The target is a sulfate permease and related transporter (MFS superfamily) from Gynuella sunshinyii, possibly just one domain of it.

Target sequence: MGNTFNVPCPEMMGINNVDEIKNLLTEAIDSHSDIALQLASVNKIDTTAVQLLIALKQKLESQNNRLILSEPSEQVLKVVKLLGVNTLLGLVD

Starting antibody Fv, numbered sequentially along each chain: VH: QVQLQQPGTELVNPGASLKMSCKTSGYTFTSYFIHWVKQTPGQGLEWIGAIYPGSGSTSYSQKFKGKATLTTDTSSSTAYMQLSSLTSEDSAVYYCARSTNVALDYWGQGTSVTVSS VL: QIVLTQSPSSLAVSVGEKVTLSCKSSQSLLIKAIKKNLLAWYQQKSGRSPKLLLHWASKRASGVPDRFTGSGSGTDFTLTISSVKAEDLAVYYCQQSVFDPWTFGGGTKLEIK

This is the structural model for those sequences.
């Protein structure tokens, strides 16, 4: 406890780079730490990526670790809110 | 523009507690971590901890667990750090800073704390 | 925790000279999946708060002159000032943000002859 692994996300998060996203999330899970995803650079996100974030959150919680989404852009917030998962992901309405 | 405003100086008695403020403006307070950093001439820059105002989640350096408590007031966009059981070793400059891309891009001006000897 | 060791502890140079500052980490700062290093550099002038110079080891923050460049990966990092100016008198710190606790190097004091 006391370790948070900080993981910066790429500018595009979606079907076209799903392997990169999966590798990033695997590296996060393998850290065995709380995870802070840094979303400052993310300017486009699709449904596939949001589903992966939800799966990451559930996996981390099963291990008693937290997921924190930091610096979500207006576009990320819009997509997450449109999908109705903003509260699930710990983001304000 | 992004600003983090801190009081300039605090003079306190040994054994007391001190709660210092970091008032922010110019950005969405709940979307960024606020970090606290101690600076002394002999020990340089030391990370105290961070708080995410959107959830209240905190992380502390082990050295400062039990010494520092981080809180926020989202209605006033203000972060706070409380230091307990003050000693002369707590005399330092304390900064609050916002992070972006896991770097500290905006810093307060610092609060100079002097614990009277 | 991750220890950052900066060298030299201080140096003095003339205006116009090239300066190279070292930061070495006890652990790799590379996030493999994205090939990015979570290493930042700060400049602190006397009486002032630190100012972010570089993040991602090599990306300049907004408004930072291009004479400041960063390089390195993994455990060995360098800040280079290609032609030092008088206003570069400061202490320079490196900092890692891969894991909490975030840690800083001990600093390098740059003096102008």

All structures and outcomes here are computed predictions, with no binding measurements behind them.

## Heavy-chain T100Y

With heavy-chain T100Y included, the binder is predicted to outbind the starting design. In CDR-H3, threonine hydrogen-bonds to the target's E71, while tyrosine gives up that bond and rests against A40. Covering a small nonpolar side chain with a ring seems to be worth the trade. This becomes the working design.

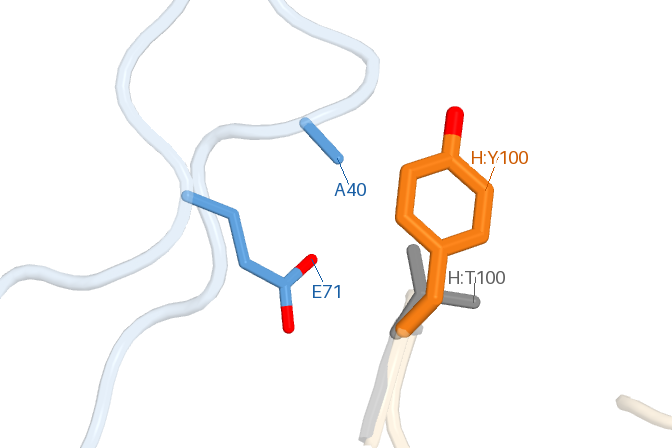
Heavy-chain T100Y beside target A40 and E71, with the old side chain gray, the new one orange and target residues blue. Throughout, dashed lines are the polar contacts of just the one model drawn; only those that persist from model to model count as bonds in the text.

## Light-chain D100N

The light-chain D100N variant is built from the working design, and it is the stronger predicted binder. Both residues at this CDR-L3 position pair backbones with target T4, lie against it, and hydrogen-bond to T4 and N6. Those contacts don't explain the gain, though a neutral amide may be easier to bury than a charge. The mutation stays.

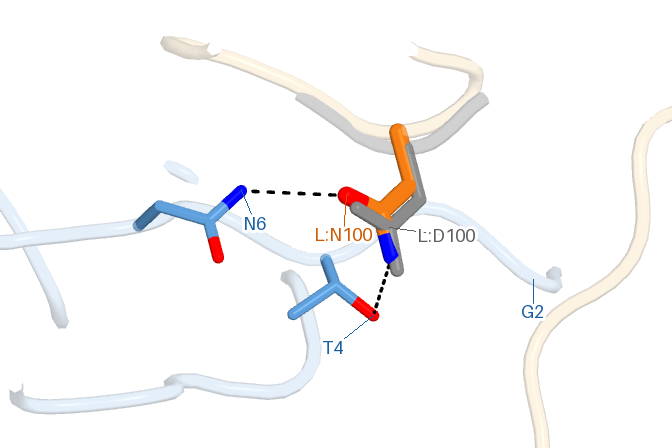
Light-chain D100N with target G2, T4 and N6.

## Heavy-chain Y32F + N101K

Heavy-chain Y32F + N101K makes for a better binder in the prediction. In CDR-H1, F32 leans on target E71 just as tyrosine does. In CDR-H3, K101 keeps the backbone hydrogen bond to E71 and adds contact with A40. A positive charge may suit the neighborhood of a glutamate, but neither mutation can take the credit alone. Both carry forward.

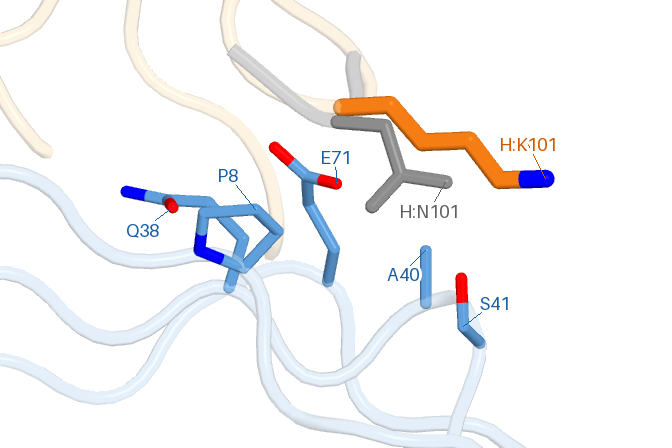
Heavy-chain N101K with target Q38, A40, S41 and E71.

## Heavy-chain Y100N

The complex bearing heavy-chain Y100N is likely far looser than the working design's. Tyrosine covers target A40, whereas with asparagine the binder cannot be placed reliably. Since threonine also trails tyrosine, the position appears to prefer a large ring to a small polar group. Y100 stays.

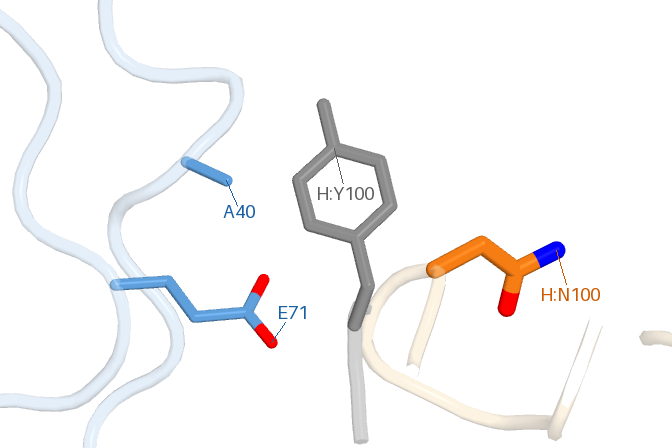
Heavy-chain Y100N with target A40 and E71.

## Light-chain L30W

With light-chain L30W included, the binder is expected to underperform the working design. This CDR-L1 leucine only grazes target E27, and tryptophan finds no lasting contact. Light-chain W56 also loses target P8, and light-chain N100 loses a hydrogen bond to T4, so the bulk may unsettle nearby loops. We keep leucine.

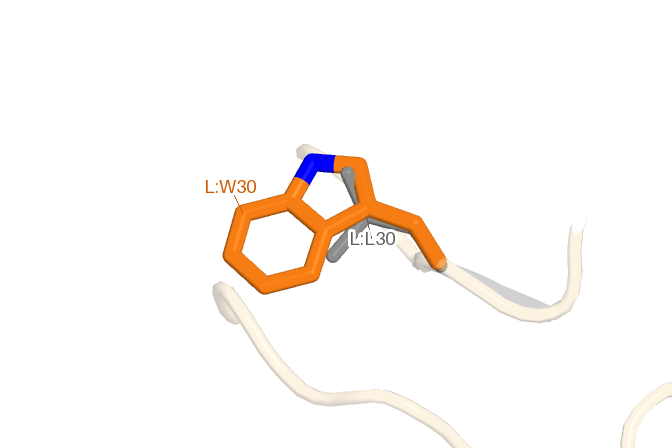
Light-chain L30W, with no target residue close enough to draw.

## Light-chain A33W + S97Q

Built from the working design, light-chain A33W + S97Q is by far the weaker predicted binder. A33 in CDR-L1 nestles against target N23 and L24 and bonds to E27 through its backbone, while the backbone of S97 in CDR-L3 bonds to N6. The variant has no trustworthy placement. Either larger side chain could crowd a close fit, and both are dropped.

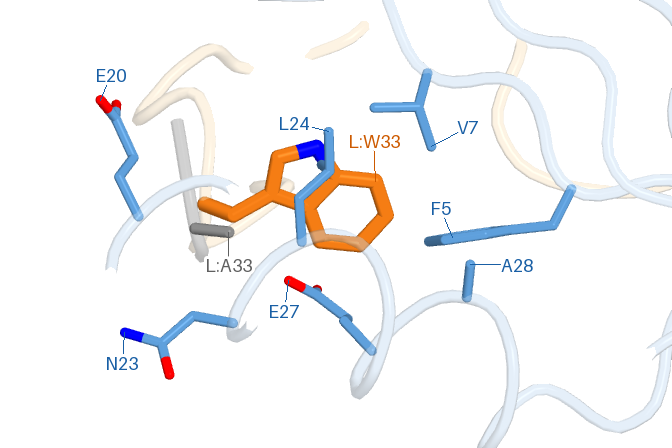
Light-chain A33W, laid onto the earlier design's pose, with target N23, L24 and E27.

## Heavy-chain K101L

Against the target, heavy-chain K101L makes for a worse predicted binder. Leucine retains lysine's contact with target A40 and its backbone bond to E71. Farther off, heavy-chain S57 trades contact with target I68 for a hydrogen bond to R66. With the local contacts unchanged, lysine's charge or reach is a plausible advantage. K101 remains.

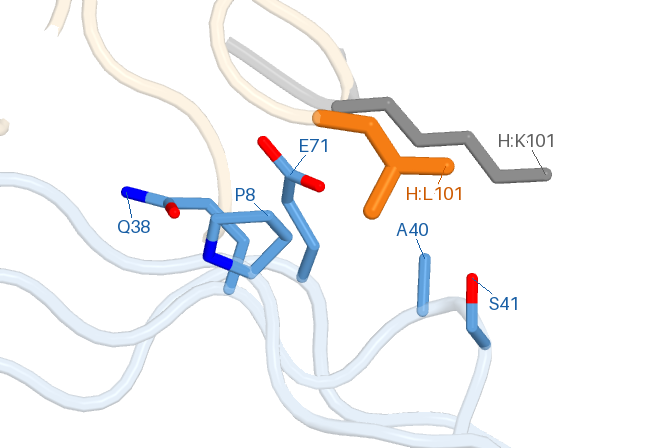
Heavy-chain K101L with target Q38, A40, S41 and E71.

## Light-chain I34V

The complex formed with light-chain I34V is likely tighter than before. Isoleucine touches target P8, and the shorter valine touches both V7 and P8. Light-chain I31 also gains target V7, and light-chain L38 gains N6. Trimming one carbon may let CDR-L1 settle closer to this strand. Valine joins the working design.

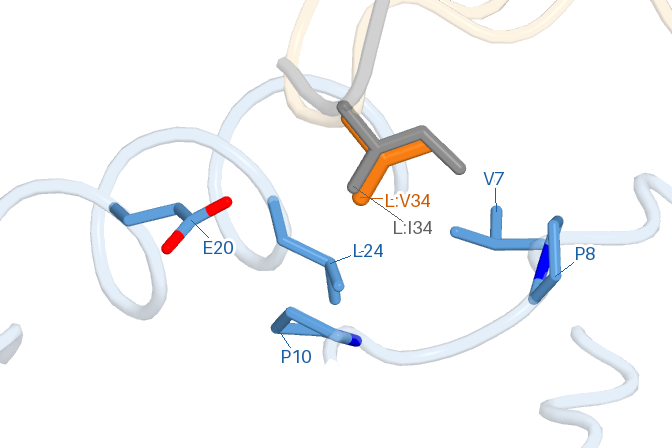
Light-chain I34V with target V7, P8, P10 and L24.

## Heavy-chain G54R + light-chain V98L

Carrying heavy-chain G54R + light-chain V98L, the binder is predicted to fall behind the working design. In CDR-H2, glycine skims target V92, and arginine merely brushes P72 and G90 through D93. Leucine preserves valine's contact with target F5 and its backbone bonds to N6. Meanwhile heavy-chain S57 loses target I68 and light-chain V34 loses V7. The cause could be either mutation, and neither is kept.

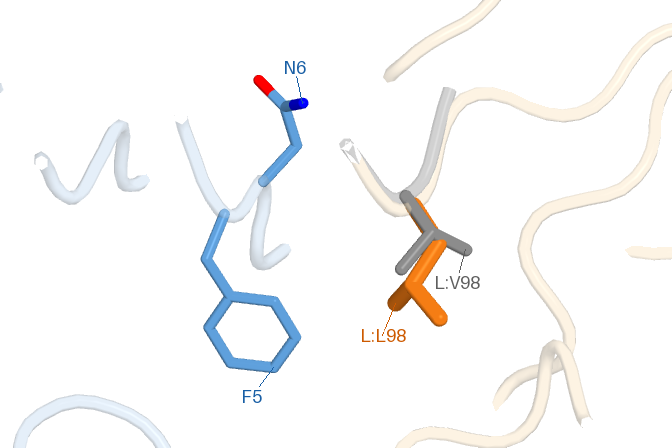
Light-chain V98L with target F5 and N6.

## Heavy-chain V102Y

The heavy-chain V102Y variant is predicted to be a much weaker binder than the working design. Valine in CDR-H3 fits against target N6, P8 and Q38. Tyrosine keeps these, reaches V7, and hydrogen-bonds to the backbone of V7, A36 and Q38. However, light-chain I31 and V34 lose target V7, and light-chain W56 loses P8. The ring seems to win its contacts by wedging the light chain away, so valine stays.

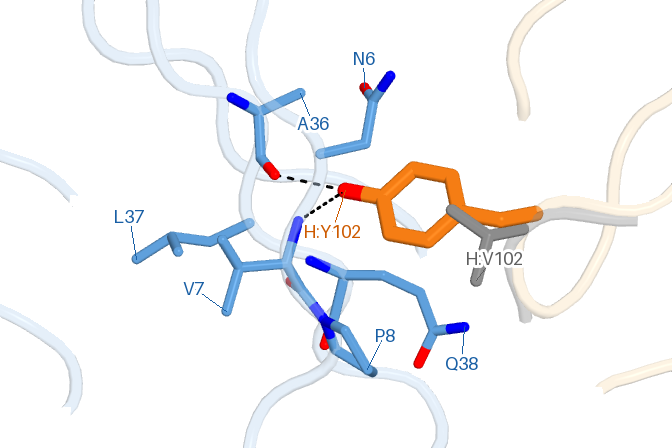
Heavy-chain V102Y with target N6, V7, P8, A36 and Q38.

## Light-chain I31T + N100T

Light-chain I31T + N100T makes for a worse binder in the model. Isoleucine covers target F5 and V7, while T31 touches P8 instead. T100 holds on to target T4 but lacks asparagine's bond to N6. Other contacts shift too, with heavy-chain V102 and light-chain W56 both leaving target P8. Lost nonpolar cover and the missing bond could each contribute, and the pair is set aside.

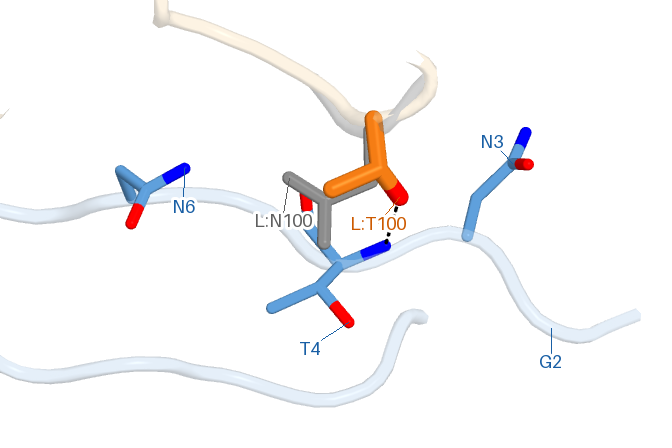
Light-chain N100T with target G2, N3, T4 and N6.

## Heavy-chain V102W + light-chain V98T

With heavy-chain V102W + light-chain V98T, the complex is likely far looser. The two valines normally meet target F5, N6, P8 and Q38 between them, but this variant yields no dependable binding geometry. Crowding by tryptophan would match the tyrosine result, although a polar threonine beside F5 may also hurt. Both valines remain.

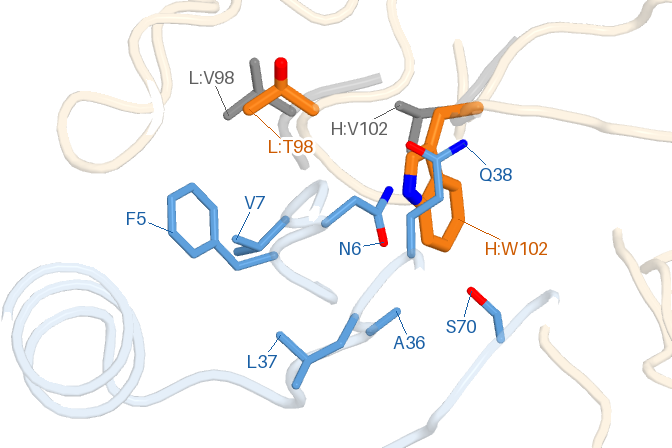
Heavy-chain V102W + light-chain V98T with target F5, N6, V7, A36 and Q38.

## Heavy-chain Y52T + light-chain N100S

With heavy-chain Y52T + light-chain N100S included, the binder is expected to trail the working design. Y52 in CDR-H2 lies across target I68 and S70 and bonds to the L69 backbone, whereas threonine scarcely reaches I68. S100 still hydrogen-bonds to target T4 but loses its snug fit there and the bond to N6. Both side chains may simply be too short, and neither carries forward.

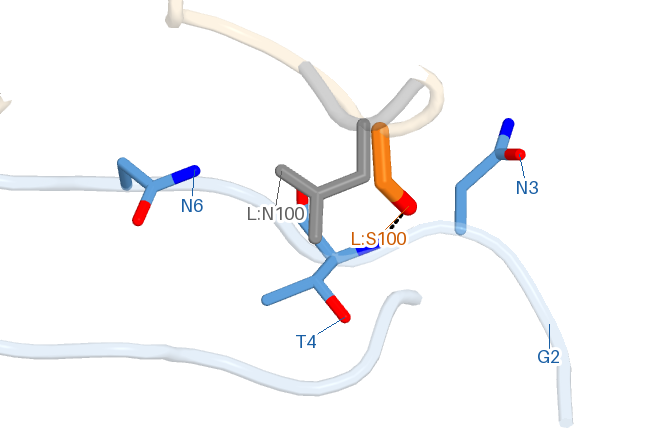
Light-chain N100S with target G2, N3, T4 and N6.

## Light-chain S97M

Built from the working design, light-chain S97M is much the weaker binder by prediction. The backbone bond to target N6 survives, but heavy-chain S57 loses I68 and light-chain V34 loses V7. These changes hardly explain so large a drop. As with glutamine earlier, a long side chain may not fit within the antibody here. Serine stays.

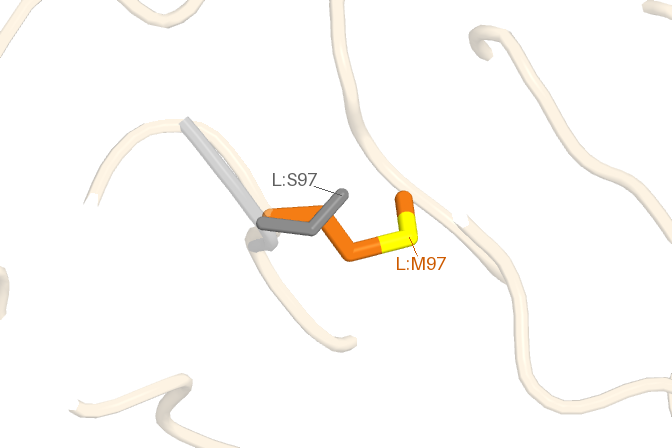
Light-chain S97M, with no target residue close enough to draw.

## Heavy-chain F33Y + G54F

Heavy-chain F33Y + G54F makes for a far worse predicted binder. Y33 touches target I68 and S70 as phenylalanine does, and F54 gains G90, L91 and V92. Yet heavy-chain S57 loses target I68, heavy-chain T58 loses its backbone bond to R66, and light-chain V34 loses V7. Replacing glycine may distort CDR-H2, which would also fit G54R, but the added hydroxyl could share the blame. Both are dropped.

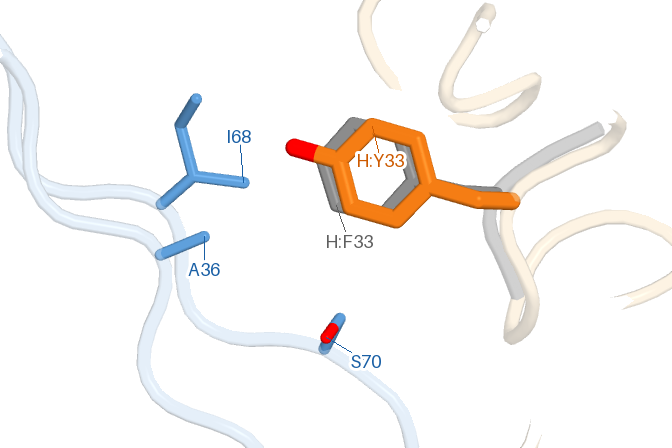
Heavy-chain F33Y with target A36, I68 and S70.

## Heavy-chain S99H

The complex bearing heavy-chain S99H is likely much looser than the working design's. Serine, at the base of CDR-H3, makes only glancing contact with target E71, and histidine leaves the binder without a convincing position. The ring may lack room and displace the loop. We keep S99.

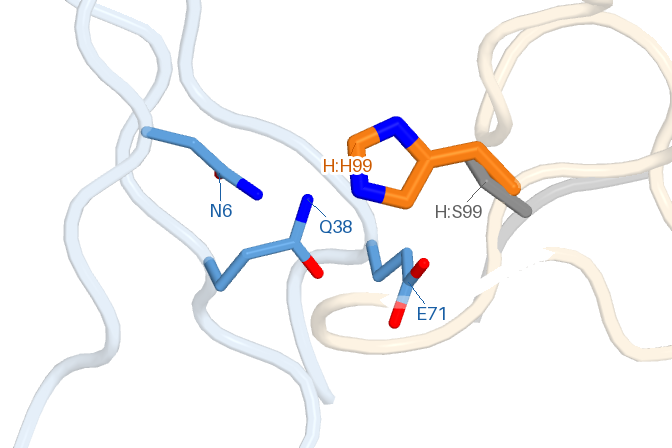
Heavy-chain S99H with target N6, Q38 and E71.

## Heavy-chain S31Y

With heavy-chain S31Y included, the binder is predicted to outbind the working design. Serine in CDR-H1 offers only a backbone pairing with target E71. Tyrosine keeps it and spreads over P72, L77, L91, V92 and D93, a largely nonpolar patch that suits a ring. Heavy-chain T30 also gains a bond to the target's V92 backbone, and heavy-chain Y100 now meets E71. The mutation is kept.

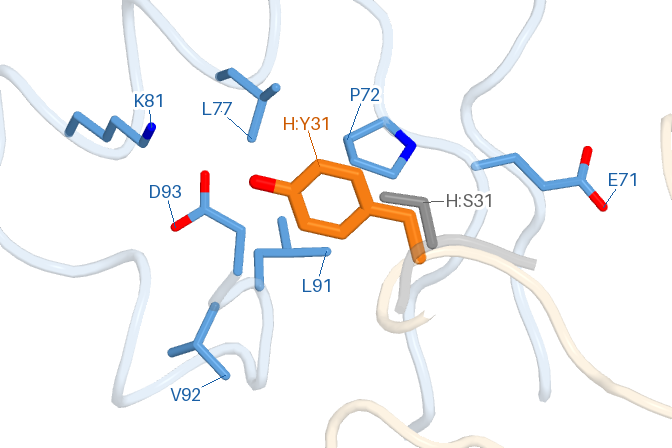
Heavy-chain S31Y with target E71, P72, L77, L91, V92 and D93.

## The final design

The best design overall combines heavy-chain S31Y + Y32F + T100Y + N101K with light-chain I34V + D100N. It is predicted to bind far better than the starting design, and its interface is modelled with confidence.

Final sequence: VH: QVQLQQPGTELVNPGASLKMSCKTSGYTFTYFFIHWVKQTPGQGLEWIGAIYPGSGSTSYSQKFKGKATLTTDTSSSTAYMQLSSLTSEDSAVYYCARSYKVALDYWGQGTSVTVSS VL: QIVLTQSPSSLAVSVGEKVTLSCKSSQSLLIKAVKKNLLAWYQQKSGRSPKLLLHWASKRASGVPDRFTGSGSGTDFTLTISSVKAEDLAVYYCQQSVFNPWTFGGGTKLEIK

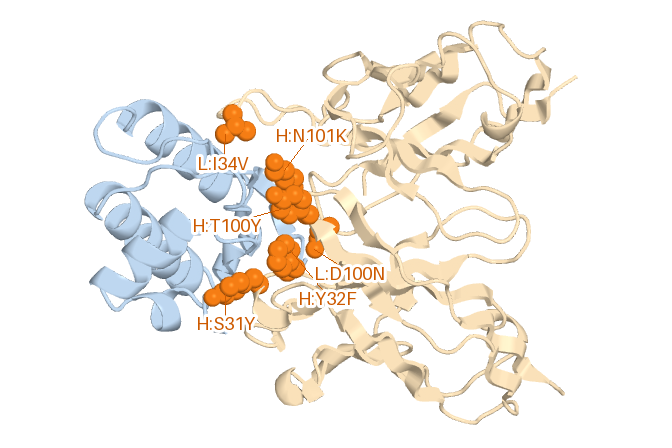
The final complex, with the target pale blue, the binder pale orange and side chains that differ from the start as orange spheres.

## What this target wants

On the heavy chain, the predictions favor aromatic rings where there is surface to cover: Y31 on the target patch around L77 and V92, F33 and Y52 over I68 and S70, and Y100 against A40 and E71. Lysine is preferred to leucine at heavy-chain 101, near target E71.

On the light chain, they favor preserving the CDR-L3 backbone bonds to target T4 and N6, with asparagine at 100. Nonpolar light-chain I31, V98 and F99 cover target F5, while A33 sits against N23 and L24. Valine is favored over isoleucine at light-chain 34.

They disfavor added bulk at heavy-chain 99 and 102 and light-chain 30 and 97. The same may hold for heavy-chain 54 and light-chain 33, which change only in pairs. Above all, they argue against a large side chain that gains contacts by displacing its neighbors.